Scientist: The target is a rhodanese domain-containing protein from Fistulifera solaris, with this sequence: MMTTRTIQEDAILATPEEIRTLLAKDNTVILDVRGPEEILETGYLKTKRPSEKRPHRWIQLACTRTEASLLELTMDSLFDTKDQPILIHCKSGKRASLAKRVLEKAGYTNVWNAGGWNDVEPFVVKE

The starting binder is a nanobody: EVQLVESGGGVVQPGGSLRLSCVASRILSIFEVMAWYRQTPGNQRDWLATIFGLGTTAYADSVKGRFTVSRDNAKNTVYLQMNSLRPEDTALYYCRDVSYDYWGQGTLVTVSS

What is the site like?

Colleague: It centres on target strand W58 to L61, flanked by helices bearing P36, I39, L40, L70, T74 and L78, and by loops bearing Y44 and the basic K46, R54 and R57. Numbering is sequential along each chain. All structures and binding outcomes here are computed, not measured.

Scientist: Binder F52 in CDR2 rests against target P36, I39, L40 and Q60, and Y102 in CDR3 against target R54. What do F52Q and Y102Q do?

Colleague: They make a far poorer predicted binder, with no reliable placement. Glutamine probably cannot replace the broad packing surface of a ring, though either mutation could be responsible.

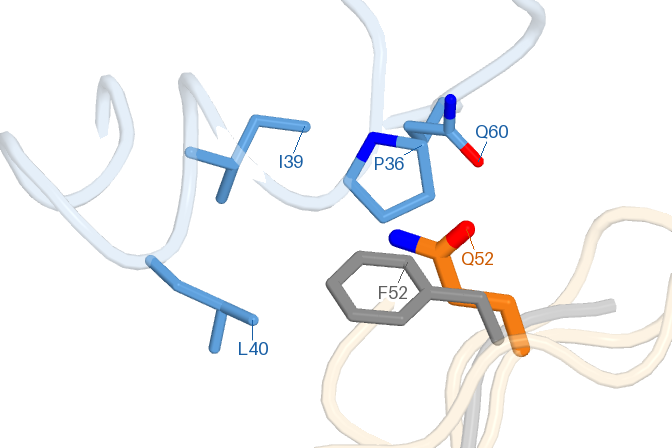
F52Q overlaid on the earlier pose, with the old side chain gray, the new one orange, and target P36, I39, L40 and Q60 blue. Here and below, any dashes link polar atoms that lie close in one sampled model; the text goes by what most predictions agree on, which may be fewer bonds.

Scientist: What about V33A, V98I and Y100S? V33 in CDR1 touches target W58; in CDR3, V98 touches target Y44 and W58, and Y100 packs and hydrogen-bonds with target R57.

Colleague: The modelled interface deteriorates sharply. A33 only grazes target W58, I98 keeps both partners, and S100 trades target R57 for a backbone hydrogen bond to target R54. Binder E32 gains a salt bridge to target R57, apparently too little compensation.

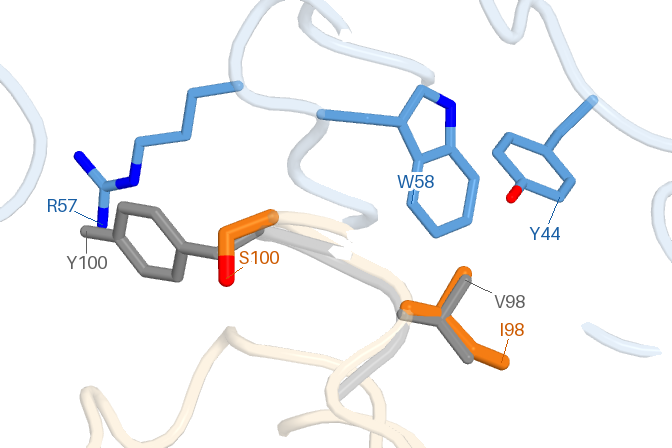
V98I and Y100S with target Y44, R57 and W58.

Scientist: And just V33A and V98I, changing the two valines on target W58?

Colleague: Again a large predicted loss, so this pair suffices without Y100S. A33 hardly reaches the tryptophan, and binder F52 loses target I39. Alanine may leave a gap, or isoleucine may crowd the fit.

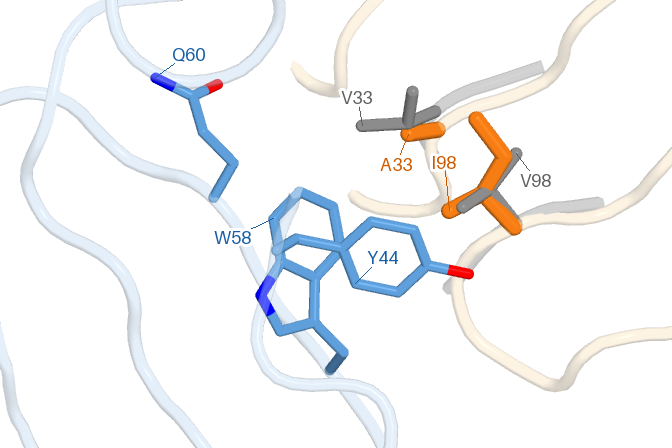
V98I and V33A with target Y44, W58 and Q60.

Scientist: V33Y and F52Y put tyrosines where the binder meets target W58 and the patch around target P36. How do they fare?

Colleague: Predicted binding is much poorer, and the pose is uncertain. Tyrosine may be too large at 33, or its hydroxyl hard to bury at 52.

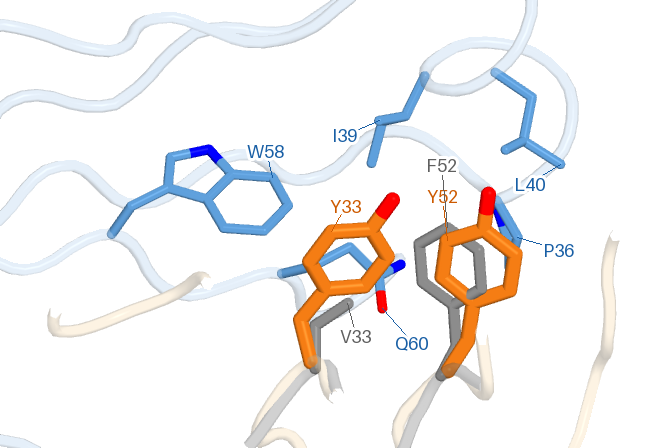
F52Y and V33Y overlaid on the earlier pose, with target P36, I39, L40, W58 and Q60.

Scientist: Take T56V, R96P and S99A. T56 touches target P36, R96 hydrogen-bonds to target Y44 near the like-charged K46, and S99 pairs backbones with target W58.

Colleague: That brings a large predicted loss, with no dependable pose. Proline is a plausible cause, since it removes arginine's hydrogen bond and could distort CDR3, but its effect isn't isolated.

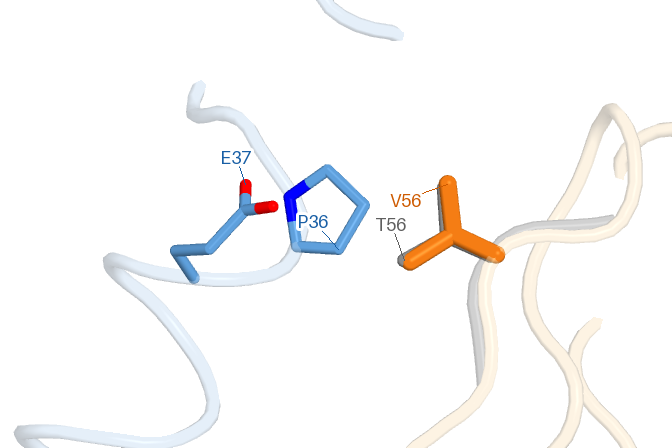
T56V overlaid on the earlier pose, beside target P36 and E37.

Scientist: What of E32D, G53P and T56I? Among these, only T56 has a steady partner, target P36.

Colleague: Predicted binding is essentially unchanged, so the start remains the running best. D32 stays free, P53 brushes target Q60 and L61, and I56 keeps threonine's partner. Binder W47 and L54 pick up target L40 and L70, perhaps offset by binder F52 losing target I39.

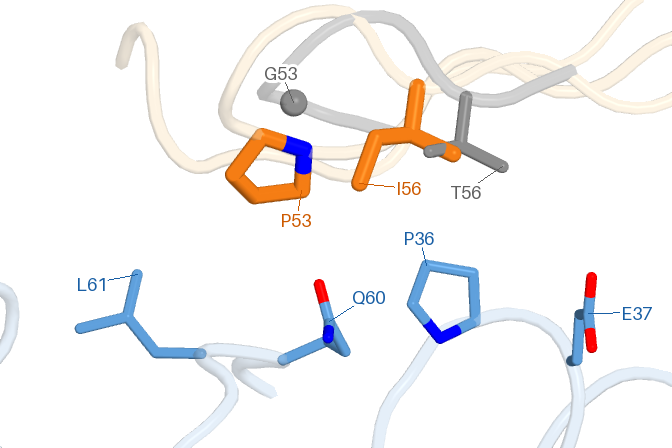
T56I and G53P with target P36, E37, Q60 and L61.

Scientist: In CDR1, F31 lies against target I59, L61, T74 and L78, while E32 has no lasting contact. What happens with F31Y and E32Q?

Colleague: The mutant is a far poorer predicted binder and cannot be placed reliably. A hydroxyl may suit that largely nonpolar patch badly, or losing negative charge near target R57 may matter.

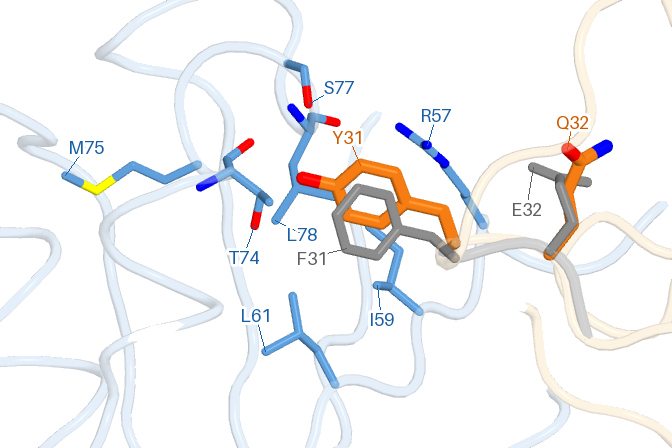
F31Y and E32Q overlaid on the earlier pose, with target R57, I59, L61, T74 and L78.

Scientist: How about G53T, A58L and S99N? G53 has no steady partner, A58 touches target L40, and S99 bonds to the backbone of target W58.

Colleague: The modelled interface improves, making this the running best. T53 packs and hydrogen-bonds with target Q60, L58 spans target P36, E37 and L40, and N99 preserves the backbone bonds. The larger CDR2 side chains plausibly fill unused space. Binder F52 lets go of target L40, while the binder's W47 and L54 contacts appear again, though those also arise in poorer mutants.

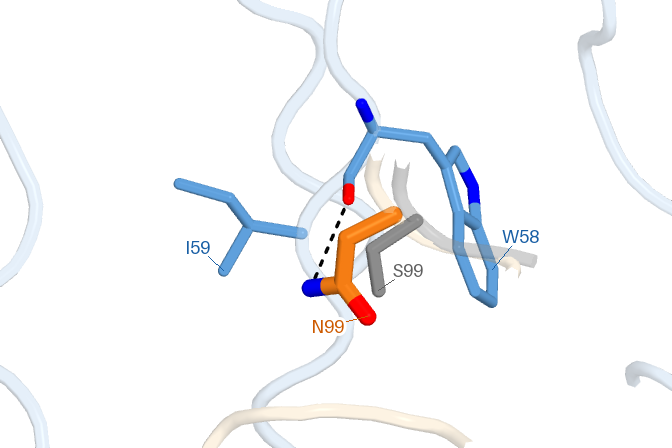
S99N beside target W58 and I59.

Scientist: On that background, what do V33S and D101V do? V33 touches target W58, and D101 forms a salt bridge with target K46 and touches target P55.

Colleague: Predicted binding falls steeply, leaving no trustworthy pose. Serine probably packs poorly against tryptophan, and valine cannot pair with lysine's charge.

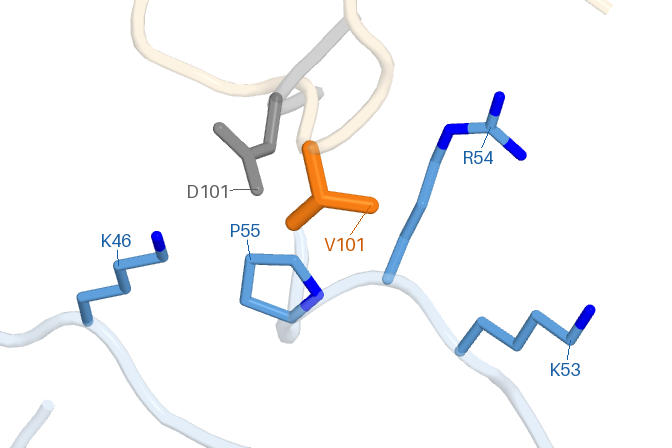
D101V overlaid on the earlier pose, with target K46, K53, R54 and P55.

Scientist: And F31Q with V98L? F31 now contacts target L61, T74 and L78, and V98 contacts target Y44 and W58.

Colleague: The modelled interface deteriorates greatly. Of those target residues, Q31 retains only L78, and L98 only Y44. Thinner packing at both patches is the likely cost.

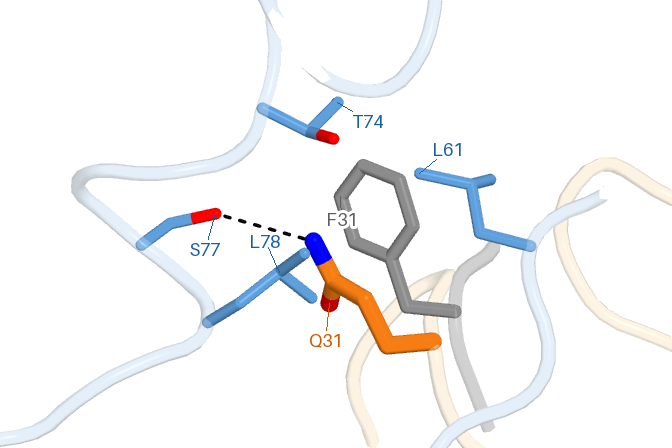
F31Q with target L61, T74, S77 and L78.

Scientist: T56N and Y102L alter the residues on target P36 and R54, respectively. What follows?

Colleague: A large predicted loss, without a settled pose. Asparagine may be too polar against proline, or leucine a poor substitute for a flat ring against arginine.

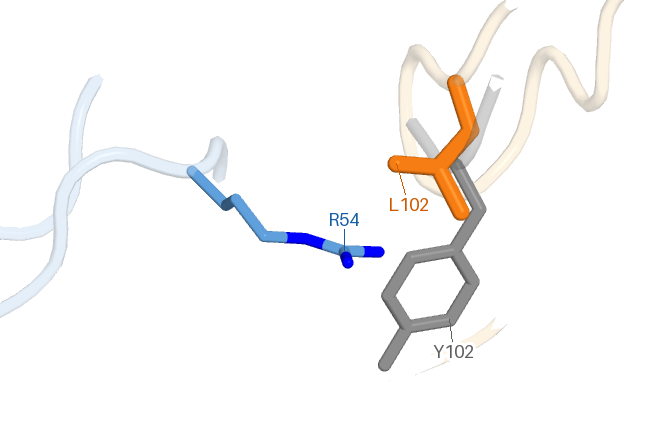
Y102L beside target R54.

Scientist: What about E32D and T56F? E32 lacks a steady partner, and T56 sits on target P36.

Colleague: This is a better predicted binder, and both mutations carry forward. D32 remains unengaged, while F56 covers target P36 and E37. Aromatic rings often pack well against proline, which may explain the gain, although D32 could contribute indirectly.

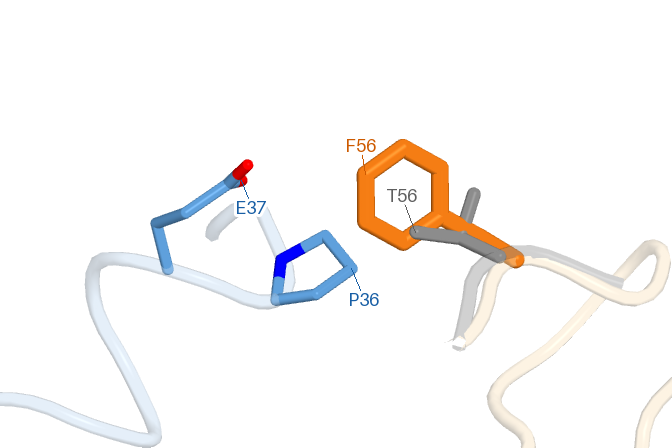
T56F with target P36 and E37.

Scientist: Consider F52L, N99K and Y100I. F52 touches target P36 and I39, N99 bonds to the backbone of target W58, and Y100 holds target R57.

Colleague: Predicted binding is far poorer, and no convincing pose emerges. Two rings and tyrosine's hydroxyl disappear, and the basic target loop may repel the added lysine.

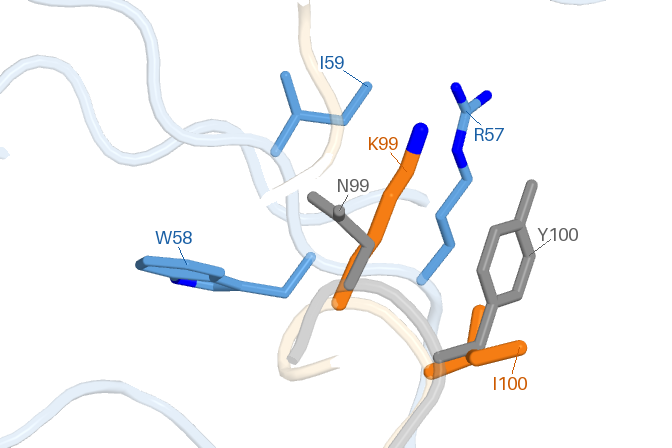
N99K and Y100I overlaid on the earlier pose, with target R57, W58 and I59.

Scientist: How does V33A, at the contact with target W58, combine with F52L, at the contact with target P36 and I39?

Colleague: They give a heavy predicted loss and an unresolved placement. Both side chains stay nonpolar, suggesting that size and shape matter at one position or both.

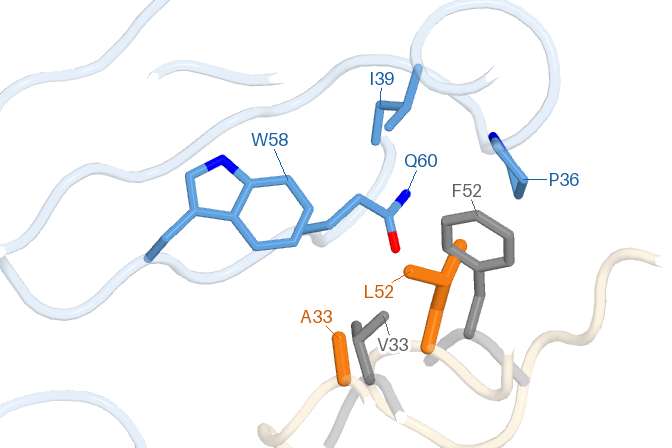
F52L and V33A with target P36, I39, W58 and Q60.

Scientist: What do F31T and G55D do? F31 rests on target L61, T74 and L78, while G55 has no regular contact.

Colleague: They yield a predicted gain and a new running best. T31 keeps the same partners, and D55 finds no steady one. Threonine seems sufficient for this patch, but the contacts don't explain the improvement.

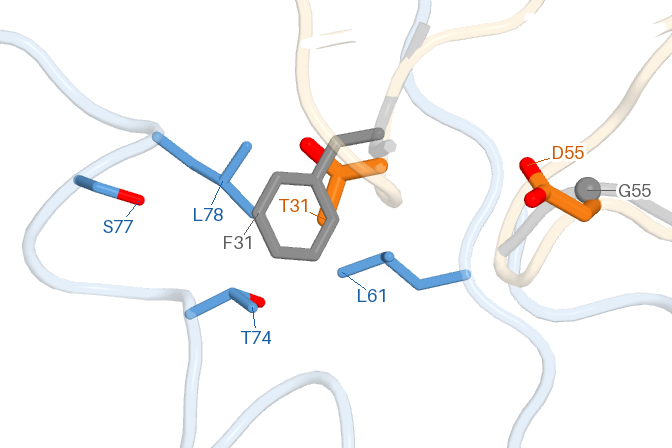
F31T and G55D with target L61, T74, S77 and L78.

Scientist: T31F and N99S restore starting residues, where T31 meets that same patch and N99 the backbone of target W58. What results?

Colleague: The mutant is a poorer predicted binder. Both positions keep their contacts, and binder T53 gains a hydrogen bond to the backbone of target Q60, so the cause is unclear. T31, N99 or both appear preferable here.

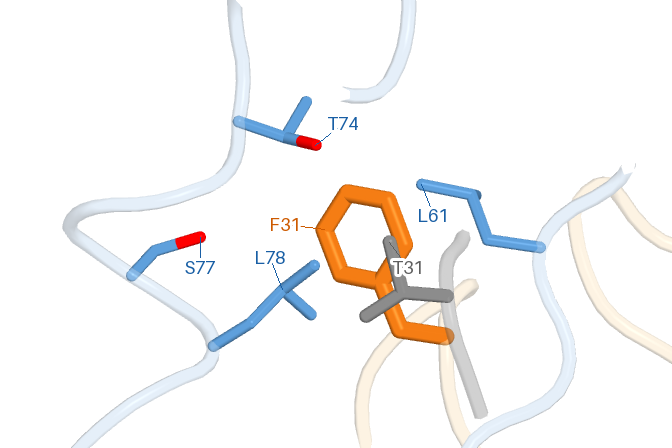
T31F with target L61, T74, S77 and L78.

Scientist: Which design is best overall?

Colleague: The one carrying F31T, E32D, G53T, G55D, T56F, A58L and S99N. It is a far better predicted binder than the start, with a confidently modelled interface: EVQLVESGGGVVQPGGSLRLSCVASRILSITDVMAWYRQTPGNQRDWLATIFTLDFTLYADSVKGRFTVSRDNAKNTVYLQMNSLRPEDTALYYCRDVNYDYWGQGTLVTVSS

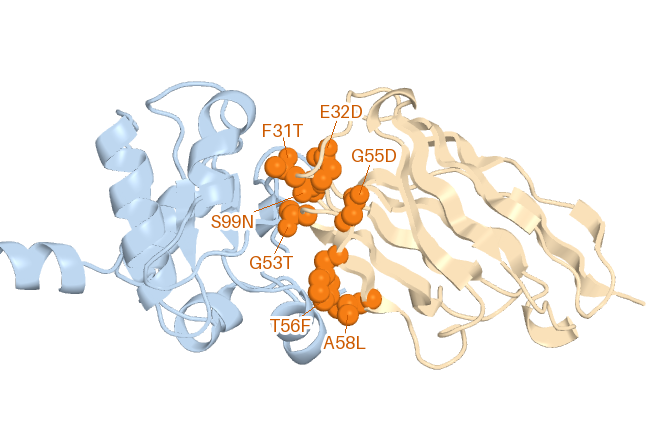
The final complex, with the target pale blue, the binder pale orange, and side chains that differ from the start as orange spheres.

Scientist: So what does this target want from a binder?

Colleague: The predictions favor valines at binder 33 and 98 against target W58, with binder N99 pairing along its backbone. In CDR2, they favor F52, F56 and L58 as broad nonpolar cover for the helix around target P36, and a small hydrogen-bonding T53 at target Q60. Binder W47 and L54 extend the packing, and T31 suffices against target L61, T74 and L78.

Facing the target's loops, the favored design keeps binder D101 paired with target K46, binder R96 bonded to target Y44, and binder Y100 and Y102 against the target's arginines.

The predictions disfavor mutants that replace either valine, swap out the rings at 52, 100 or 102, put tyrosine or glutamine at 31, place proline at 96, or remove the charge at 101. Because those mutations come in combinations, each individual warning is an inference.